# Designing a minibinder against integration host factor subunit beta

Target, bacterial integration host factor subunit beta: MSFSRRPKVTKSDIVDQISLNIKNSNERLEKKYIRLVVDAFFEELKNSLCLNNIIEFRSFGTFELRKRKGRQNARNPQTGEYVNVDDHHVAYFRPGKDLKERVWSIKG

Starting binder, 64 residues: SMPVSEMSIDEMRALAEEFKKRPELREAAEAAERLLDKAEKEGGISQERIFAAAILRVLRRLAS

Backbone model:
């Protein structure tokens, strides 16, 4: 059997790890405040991205929207029907140099 | 009121000044101001602007 799934790390798991890192630095911050800040960060990231901003995080990467060209009169091979796909945007993340180098070095 | 994500840097500074009037929020508001100072020196949307906006969103929620 070749079935395998990698464990999923959630936002809650990240909040737990942040809390541990803070304690290791002789600081203390209640986890509920850590969660509020993490939630707020993702909300602000989404809002800024939806304003079509390019958002760079140094030593990590860049978030931006990319335009995708629509397609007219695409034929659905299952139904034979013709549909139009409108021009649209997709969210795109481009890793920075430091992250690319770290990812390159991982095993497996 | 205006969502923080739509505020200019100057509007975010004004919001931070309001939170500085509350002693329990002052330290976080000053941190946001320092981040806004760095963000203003850079083109585009810097990580500092995103971090400041996140702090101010939390402070607004705590103050409500």
């Amino acid at each position: 059997m070749s079935f395998s799934r990698r464990p999923k790390v959630t936002k809650s798991d990240i909040v737990d790890q942040i809390s541990l890192n803070i304690k290791n630095s002789n600081e203390r911050l209640e986890k509920k405040y850590i969660r509020l800040v993490v939630d707020a960060f993702f909300e602000e990231l989404k809002n800024s991205l939806c304003l079509n901003n390019i958002i760079e995080f140094r030593s990590f990467g860049t978030f931006e929207l990319r335009k995708r060209k629509g397609r007219q009169n695409a034929r659905n091979p299952q139904t034979g029907e013709y549909v139009n796909v409108d021009d649209h945007h997709v969210a795109y993340f481009r890793p920075g140099k430091d992250l690319k180098e770290r990812v390159w070095s991982i095993k497996g | 009121s205006m969502p923080v994500s739509e505020m200019s840097i100057d509007e975010m500074r004004a919001l931070a000044e309001e939170f500085k009037k509350r002693p329990e929020l002052r330290e976080a508001a000053e941190a946001a101001e320092r981040l806004l100072d760095k963000a203003e020196k850079e083109g585009g949307i810097s990580q500092e602007r995103i971090f400041a906006a996140a702090i101010l969103r939390v402070l607004r929620r705590l103050a409500s």

The site runs along a target helix, from hydrophobic Leu36, Val37, Ala40 and Phe41 to acidic Glu43 and Glu44, and extends to a nearby stretch from Asn53 to Arg58. The binder meets it mainly with its third helix. All structures and outcomes here are computed rather than measured, so real binding may differ.

## Ala53→Asn

What does Ala53→Asn do to binding? It is predicted to weaken it greatly. The binder's Ala53, in the third helix, rests against target Glu44, whereas the variant has no reliable placement. The gap probably suits a methyl group better than a larger amide.

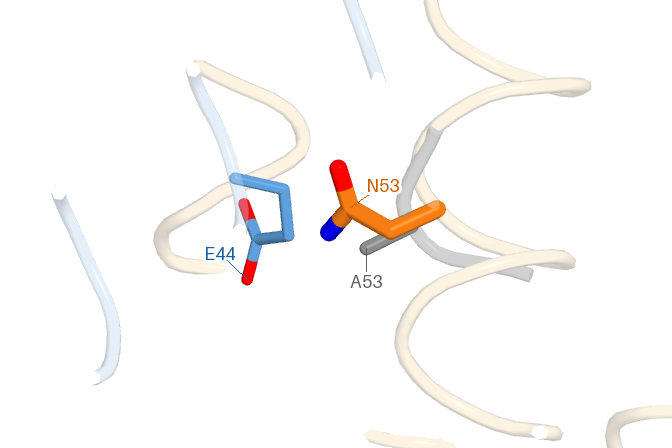
Ala53→Asn beside target Glu44, with the old side chain gray, the new one orange and the target blue. Each close-up shows one of several predicted models, with close polar atoms joined by dashes; a bond that most other predictions lack is treated as absent in the text.

## Glu42→Thr + Ile45→Phe + Phe51→Ile

Could Glu42→Thr + Ile45→Phe + Phe51→Ile boost affinity? No, predicted binding drops sharply. In the current lead, second-helix Glu42 forms a salt bridge with target Arg58, loop residue Ile45 touches target Asn53, and third-helix Phe51 meets target Phe41 and Phe57. The variant finds no convincing fit, and lost charge or altered packing could be responsible.

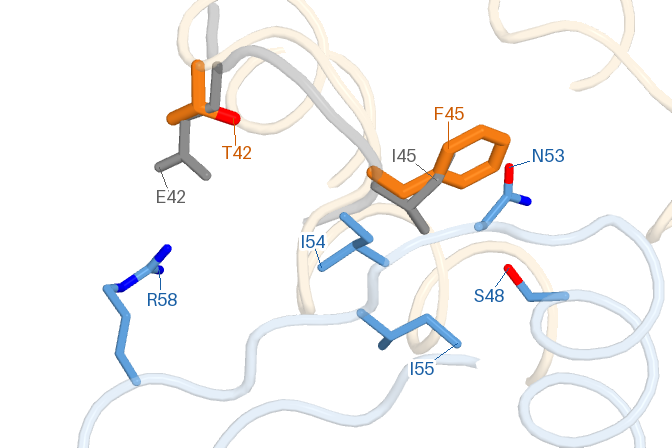
Ile45→Phe and Glu42→Thr near target Asn53, Ile55 and Arg58.

## Ala53→Gln + Arg57→Met

Would you expect Ala53→Gln + Arg57→Met to help the binder engage? No, it is expected to hinder engagement severely, leaving the pose uncertain. The binder's third-helix Arg57 lies along target Ala40 and Glu43 and pairs with Glu44, a salt bridge methionine cannot make. Glutamine may also crowd position 53, as asparagine seems to.

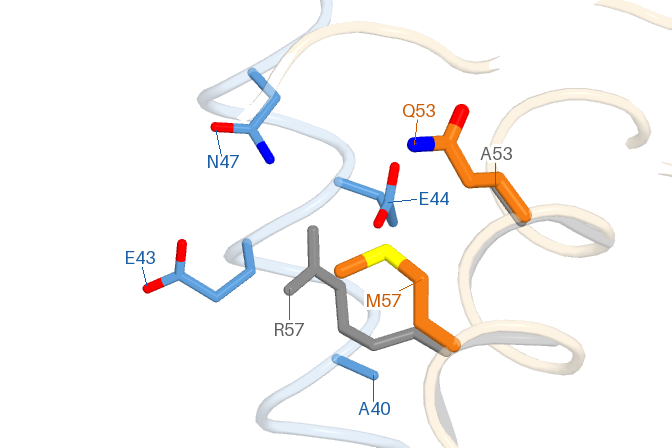
Arg57→Met and Ala53→Gln, laid onto the earlier design's pose, near target Ala40, Glu43 and Glu44.

## Ser5→Glu

Might Ser5→Glu make this a weaker binder? Yes, a much weaker one by prediction. Ser5, in the binder's opening loop, touches target Asn47, but with glutamate no dependable complex emerges. The added negative charge may be repelled by nearby target Glu44.

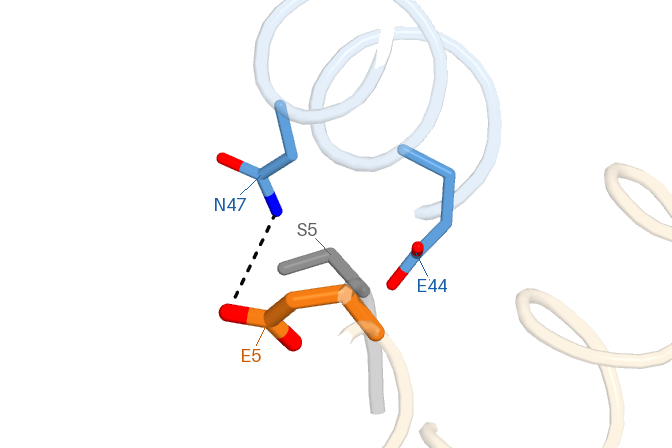
Ser5→Glu near target Glu44 and Asn47.

## Gln47→Phe + Arg57→Leu

What does Gln47→Phe + Arg57→Leu do to binding? Nothing notable; predicted binding holds steady, and neither swap is kept. The binder's third-helix Gln47 touches target Phe57 and Arg58 and hydrogen-bonds to the latter's backbone. Phenylalanine instead nestles against target Phe41 and Phe57, which the binder's Phe51 leaves.

Binder Ile45 gains a backbone hydrogen bond with target Glu56, and binder Ile50 reaches target Glu44 and Leu45. Leu57 still touches target Ala40 and Glu44 but forms no salt bridge, so gains and losses may cancel.

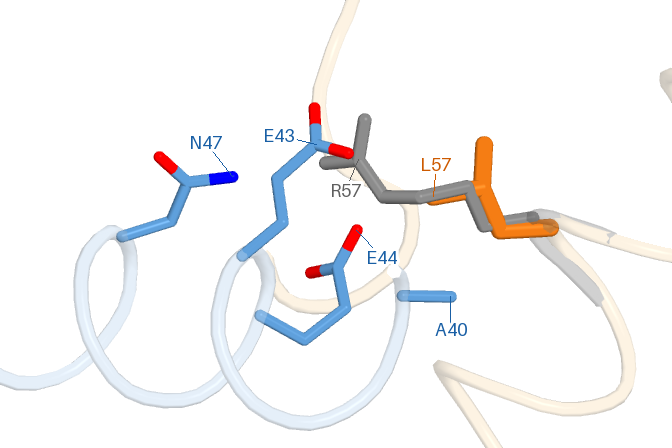
Arg57→Leu near target Ala40, Glu43 and Glu44.

## Val4→Arg + Gln47→Lys + Arg61→Gln

Could Val4→Arg + Gln47→Lys + Arg61→Gln raise affinity? No, predicted binding falls, with no settled pose. In the current lead, loop residue Val4 grazes target Glu44, and third-helix Arg61 leans on target Leu36. Lysine at 47 would bring positive charge close to target Arg58, a plausible cost that cannot be separated from the other swaps.

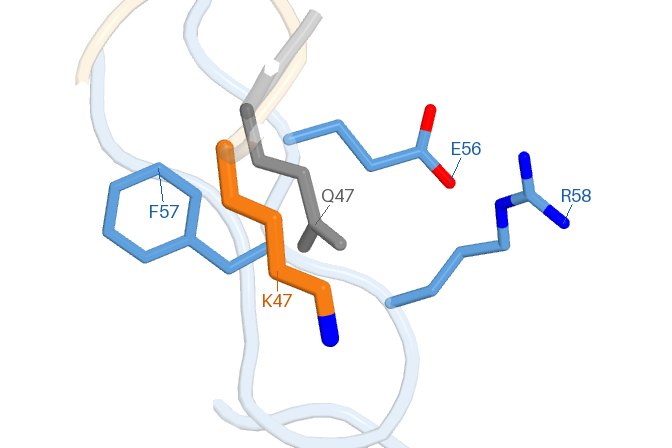
Gln47→Lys near target Glu56, Phe57 and Arg58.

## Gln47→Tyr + Ala54→Ile + Arg57→Glu

Should Gln47→Tyr + Ala54→Ile + Arg57→Glu help engagement? No, the predicted loss is large, and the binder's position becomes unclear. Its Ala54 sits against target Ala40 and Phe41, where branched isoleucine may not fit. Glutamate at 57 would face target Glu43 and Glu44 with a like charge. Either could mask whatever tyrosine does.

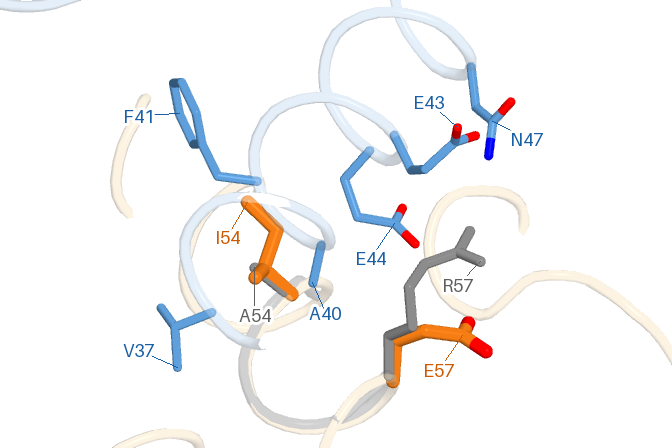
Ala54→Ile and Arg57→Glu, laid onto the earlier design's pose, near target Ala40, Phe41, Glu43 and Glu44.

## Ile45→Val + Gln47→Phe

I wonder, does Ile45→Val + Gln47→Phe make a weaker binder? Not weaker; it is predicted to be stronger, and this variant becomes the current lead. Val45 keeps the contact with target Asn53, adds Ile55 and forms a backbone hydrogen bond with Glu56. Phe47 again settles against target Phe41 and Phe57, binder Ile50 gains target Glu44 and Leu45, and binder Phe51 shifts to target Val37.

Much of this rearrangement, including the backbone bond, also appears with Gln47→Phe + Arg57→Leu, so phenylalanine probably drives it. The advantage here could come from valine, from retaining Arg57, or both.

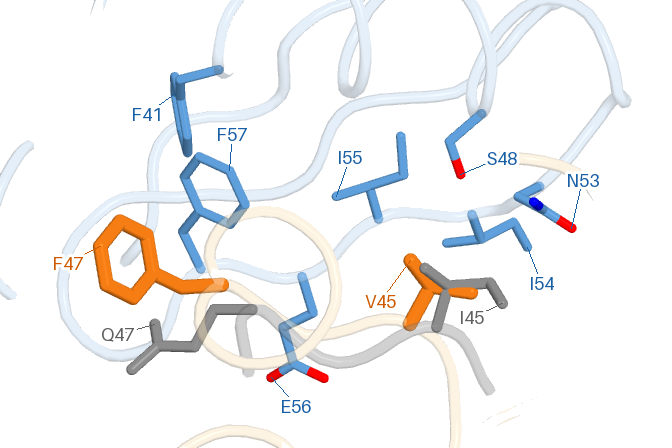
Ile45→Val and Gln47→Phe near target Phe41, Asn53, Ile55, Glu56 and Phe57.

## Phe51→Glu + Ala54→Ile + Val58→Arg

How does Phe51→Glu + Ala54→Ile + Val58→Arg affect binding? It weakens predicted binding drastically, and no trustworthy pose remains. In the current lead, these third-helix residues cover target Leu36, Val37, Ala40 and Phe41. Burying charges on that greasy surface is probably costly, and isoleucine may again crowd position 54.

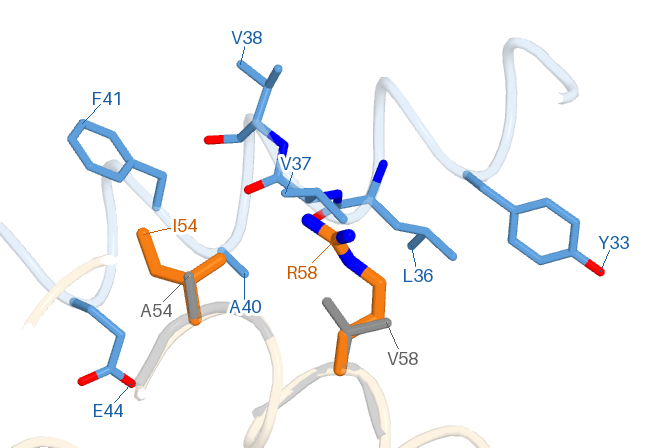
Ala54→Ile and Val58→Arg, laid onto the earlier design's pose, near target Leu36, Val37, Ala40 and Phe41.

## Ala53→Tyr

Could Ala53→Tyr boost affinity? No, predicted binding drops steeply. The alanine's contact with target Glu44 gives way to an unresolved pose. As with asparagine and glutamine, the simplest inference is that there is too little room.

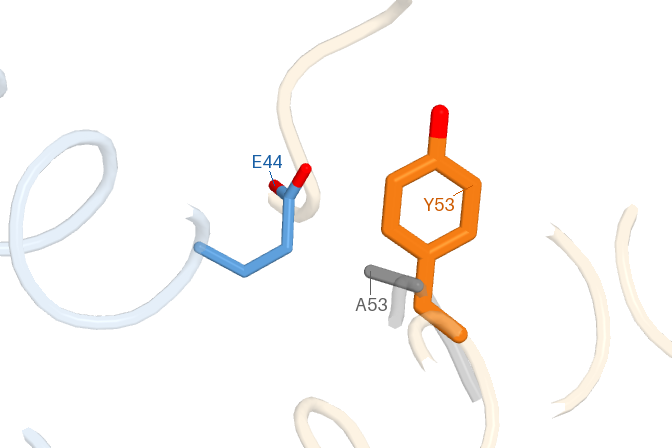
Ala53→Tyr beside target Glu44.

## Glu6→Asp + Phe51→His

Would you expect Glu6→Asp + Phe51→His to aid engagement? No, the modelled effect is a major setback, without a reliable fit. The binder's loop residue Glu6 only brushes target Leu51, while its Phe51 rests on target Val37. A polar ring on that hydrophobic spot is the likelier problem, though neither swap is tested alone.

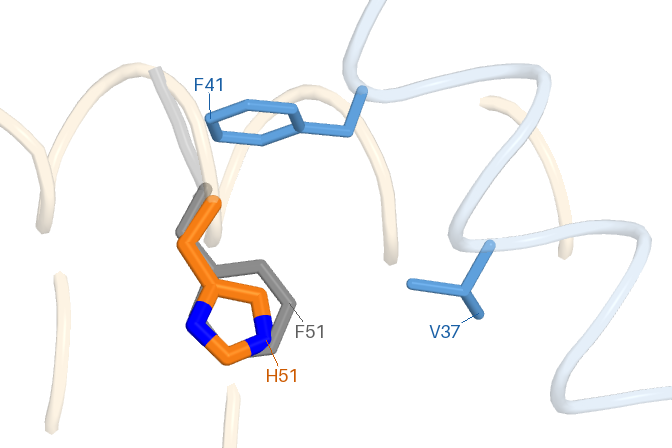
Phe51→His near target Val37 and Phe41.

## Glu24→Asp

Can you tell me whether Glu24→Asp weakens the binder? It is predicted to be about equivalent, so the current lead stays. This second-helix position makes no lasting target contact with either residue, and the swap preserves its charge.

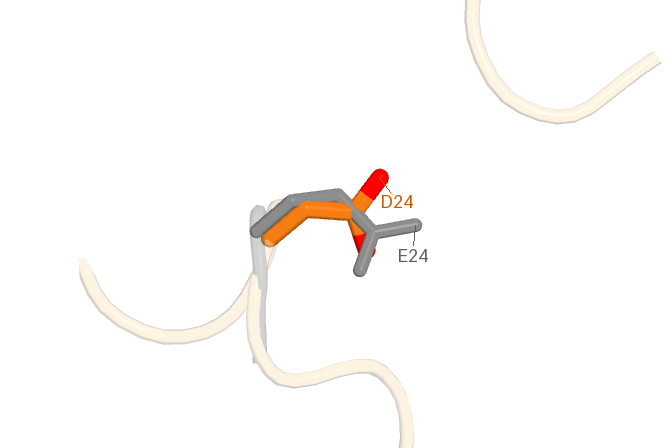
Glu24→Asp, with no target residue close enough to be drawn.

## Val4→Ile + Phe47→Leu + Val58→Ala

What does Val4→Ile + Phe47→Leu + Val58→Ala do to binding? It weakens it in the prediction. Ile4 skims target Glu44 just as valine does. Leu47 still meets target Phe41 and Phe57, but without an aromatic ring. Ala58 keeps target Leu36 and loses Val37, while binder Leu62 picks up Leu36. Thinner hydrophobic coverage at 47, 58 or both probably explains the decline.

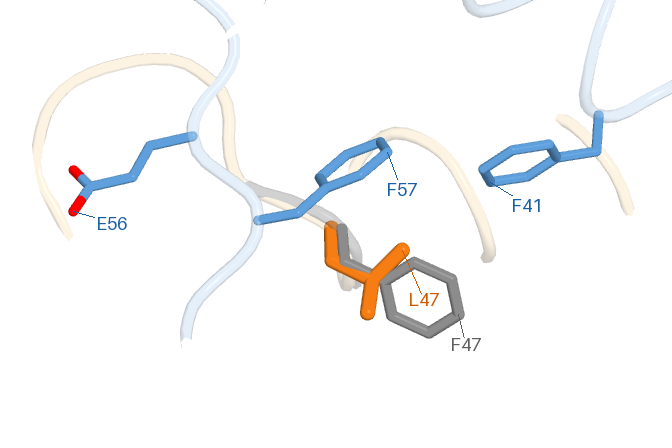
Phe47→Leu near target Phe41, Glu56 and Phe57.

## Ser5→Tyr + Arg57→His + Arg61→Ile

Could Ser5→Tyr + Arg57→His + Arg61→Ile increase affinity? No, predicted binding stays level, and the swaps are dropped. Tyr5 keeps target Asn47 and adds Leu51, but loses a hydrogen bond to Glu44 that Ser5 makes in the current lead. His57 replaces the salt bridge to target Glu44 with a hydrogen bond, and Ile61 gives up a faint touch on target Leu36. The salt bridge thus seems dispensable in this combination.

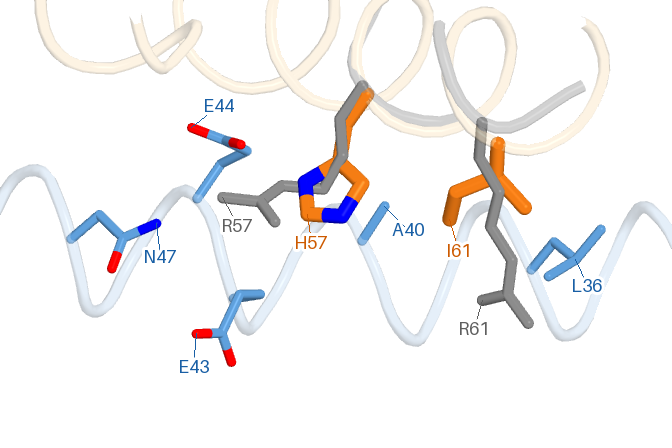
Arg57→His and Arg61→Ile near target Leu36, Ala40, Glu43 and Glu44.

## Glu42→Gln + Ser46→Asn + Phe51→Leu

Would Glu42→Gln + Ser46→Asn + Phe51→Leu help the binder engage? Yes, it is expected to help, and all three swaps enter the current lead. Gln42 lies against target Arg58, with a hydrogen bond in place of the salt bridge. Loop residue Asn46, like serine, hardly reaches target Glu56 and Phe57. Leu51 contacts target Phe41, where phenylalanine contacts Val37. Leucine may fit better alongside the binder's Phe47, but no single swap can claim the gain.

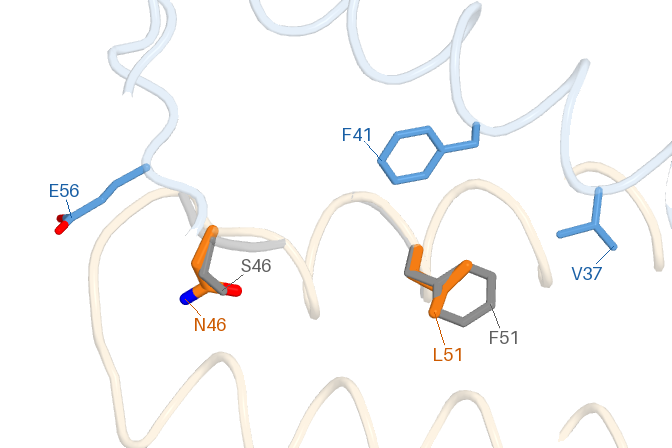
Phe51→Leu and Ser46→Asn near target Val37, Phe41 and Glu56.

## Ala28→Lys

I was wondering whether Ala28→Lys makes a weaker binder. In fact it is predicted to make a stronger one, and the swap is kept. Second-helix Ala28 has no steady target contact, whereas lysine reaches target Tyr33, plausibly laying its long chain against the ring. Binder Val58 now also touches Tyr33, and binder Ile55 meets target Val37, extending the interface along the target helix.

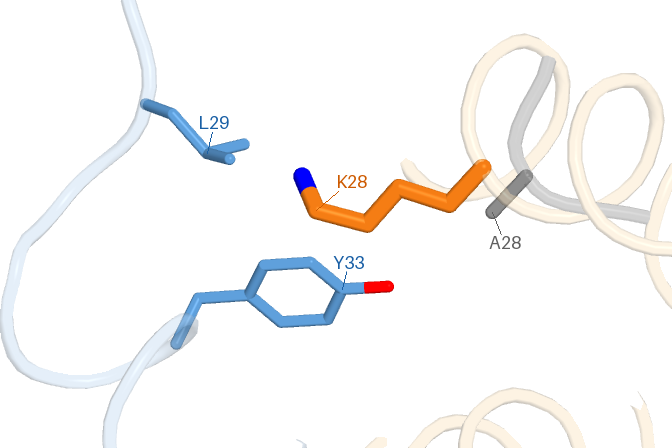
Ala28→Lys near target Leu29 and Tyr33.

## The resulting design and what the target wants

The best design overall carries Ala28→Lys + Glu42→Gln + Ile45→Val + Ser46→Asn + Gln47→Phe + Phe51→Leu. It is predicted to bind far better than the starting binder, with a confidently modelled interface.

Final sequence: SMPVSEMSIDEMRALAEEFKKRPELREKAEAAERLLDKAEKQGGVNFERILAAAILRVLRRLAS

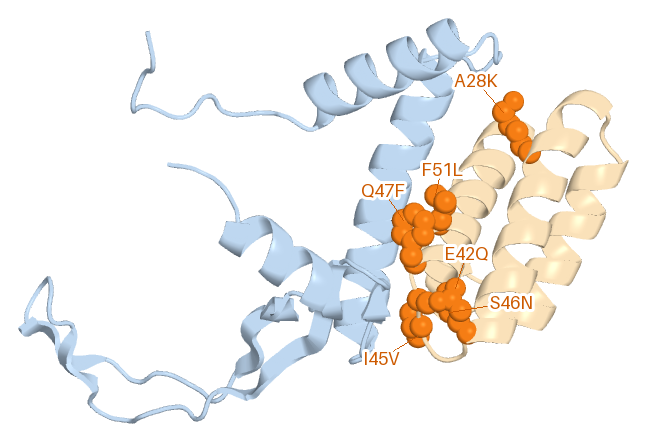
The whole final complex, with the target pale blue, the binder pale orange and side chains that differ from the start as orange spheres.

The predictions favor a hydrophobic face on the binder's third helix. Phe47, Ile50 and Leu51 gather around target Phe41, with Phe47 also meeting target Phe57, while Ile55 and Val58 cover target Val37. Alanine suits the close approach at 53 and probably at 54.

At the edges, they favor a long side chain such as lysine at 28 for target Tyr33, Val45 with its backbone bonded to target Glu56, and Gln42 beside target Arg58. Arg57 complements target Glu44, although histidine and leucine are tolerated in combination with other swaps.

The clearest things to avoid, by these predictions, are larger residues at binder position 53 and glutamate at 5. Combined swaps also argue, less firmly, against bulk at 54, polar or charged groups at 51 and 58, an acid at 57, and trimming the hydrophobic side chains at 47 and 58.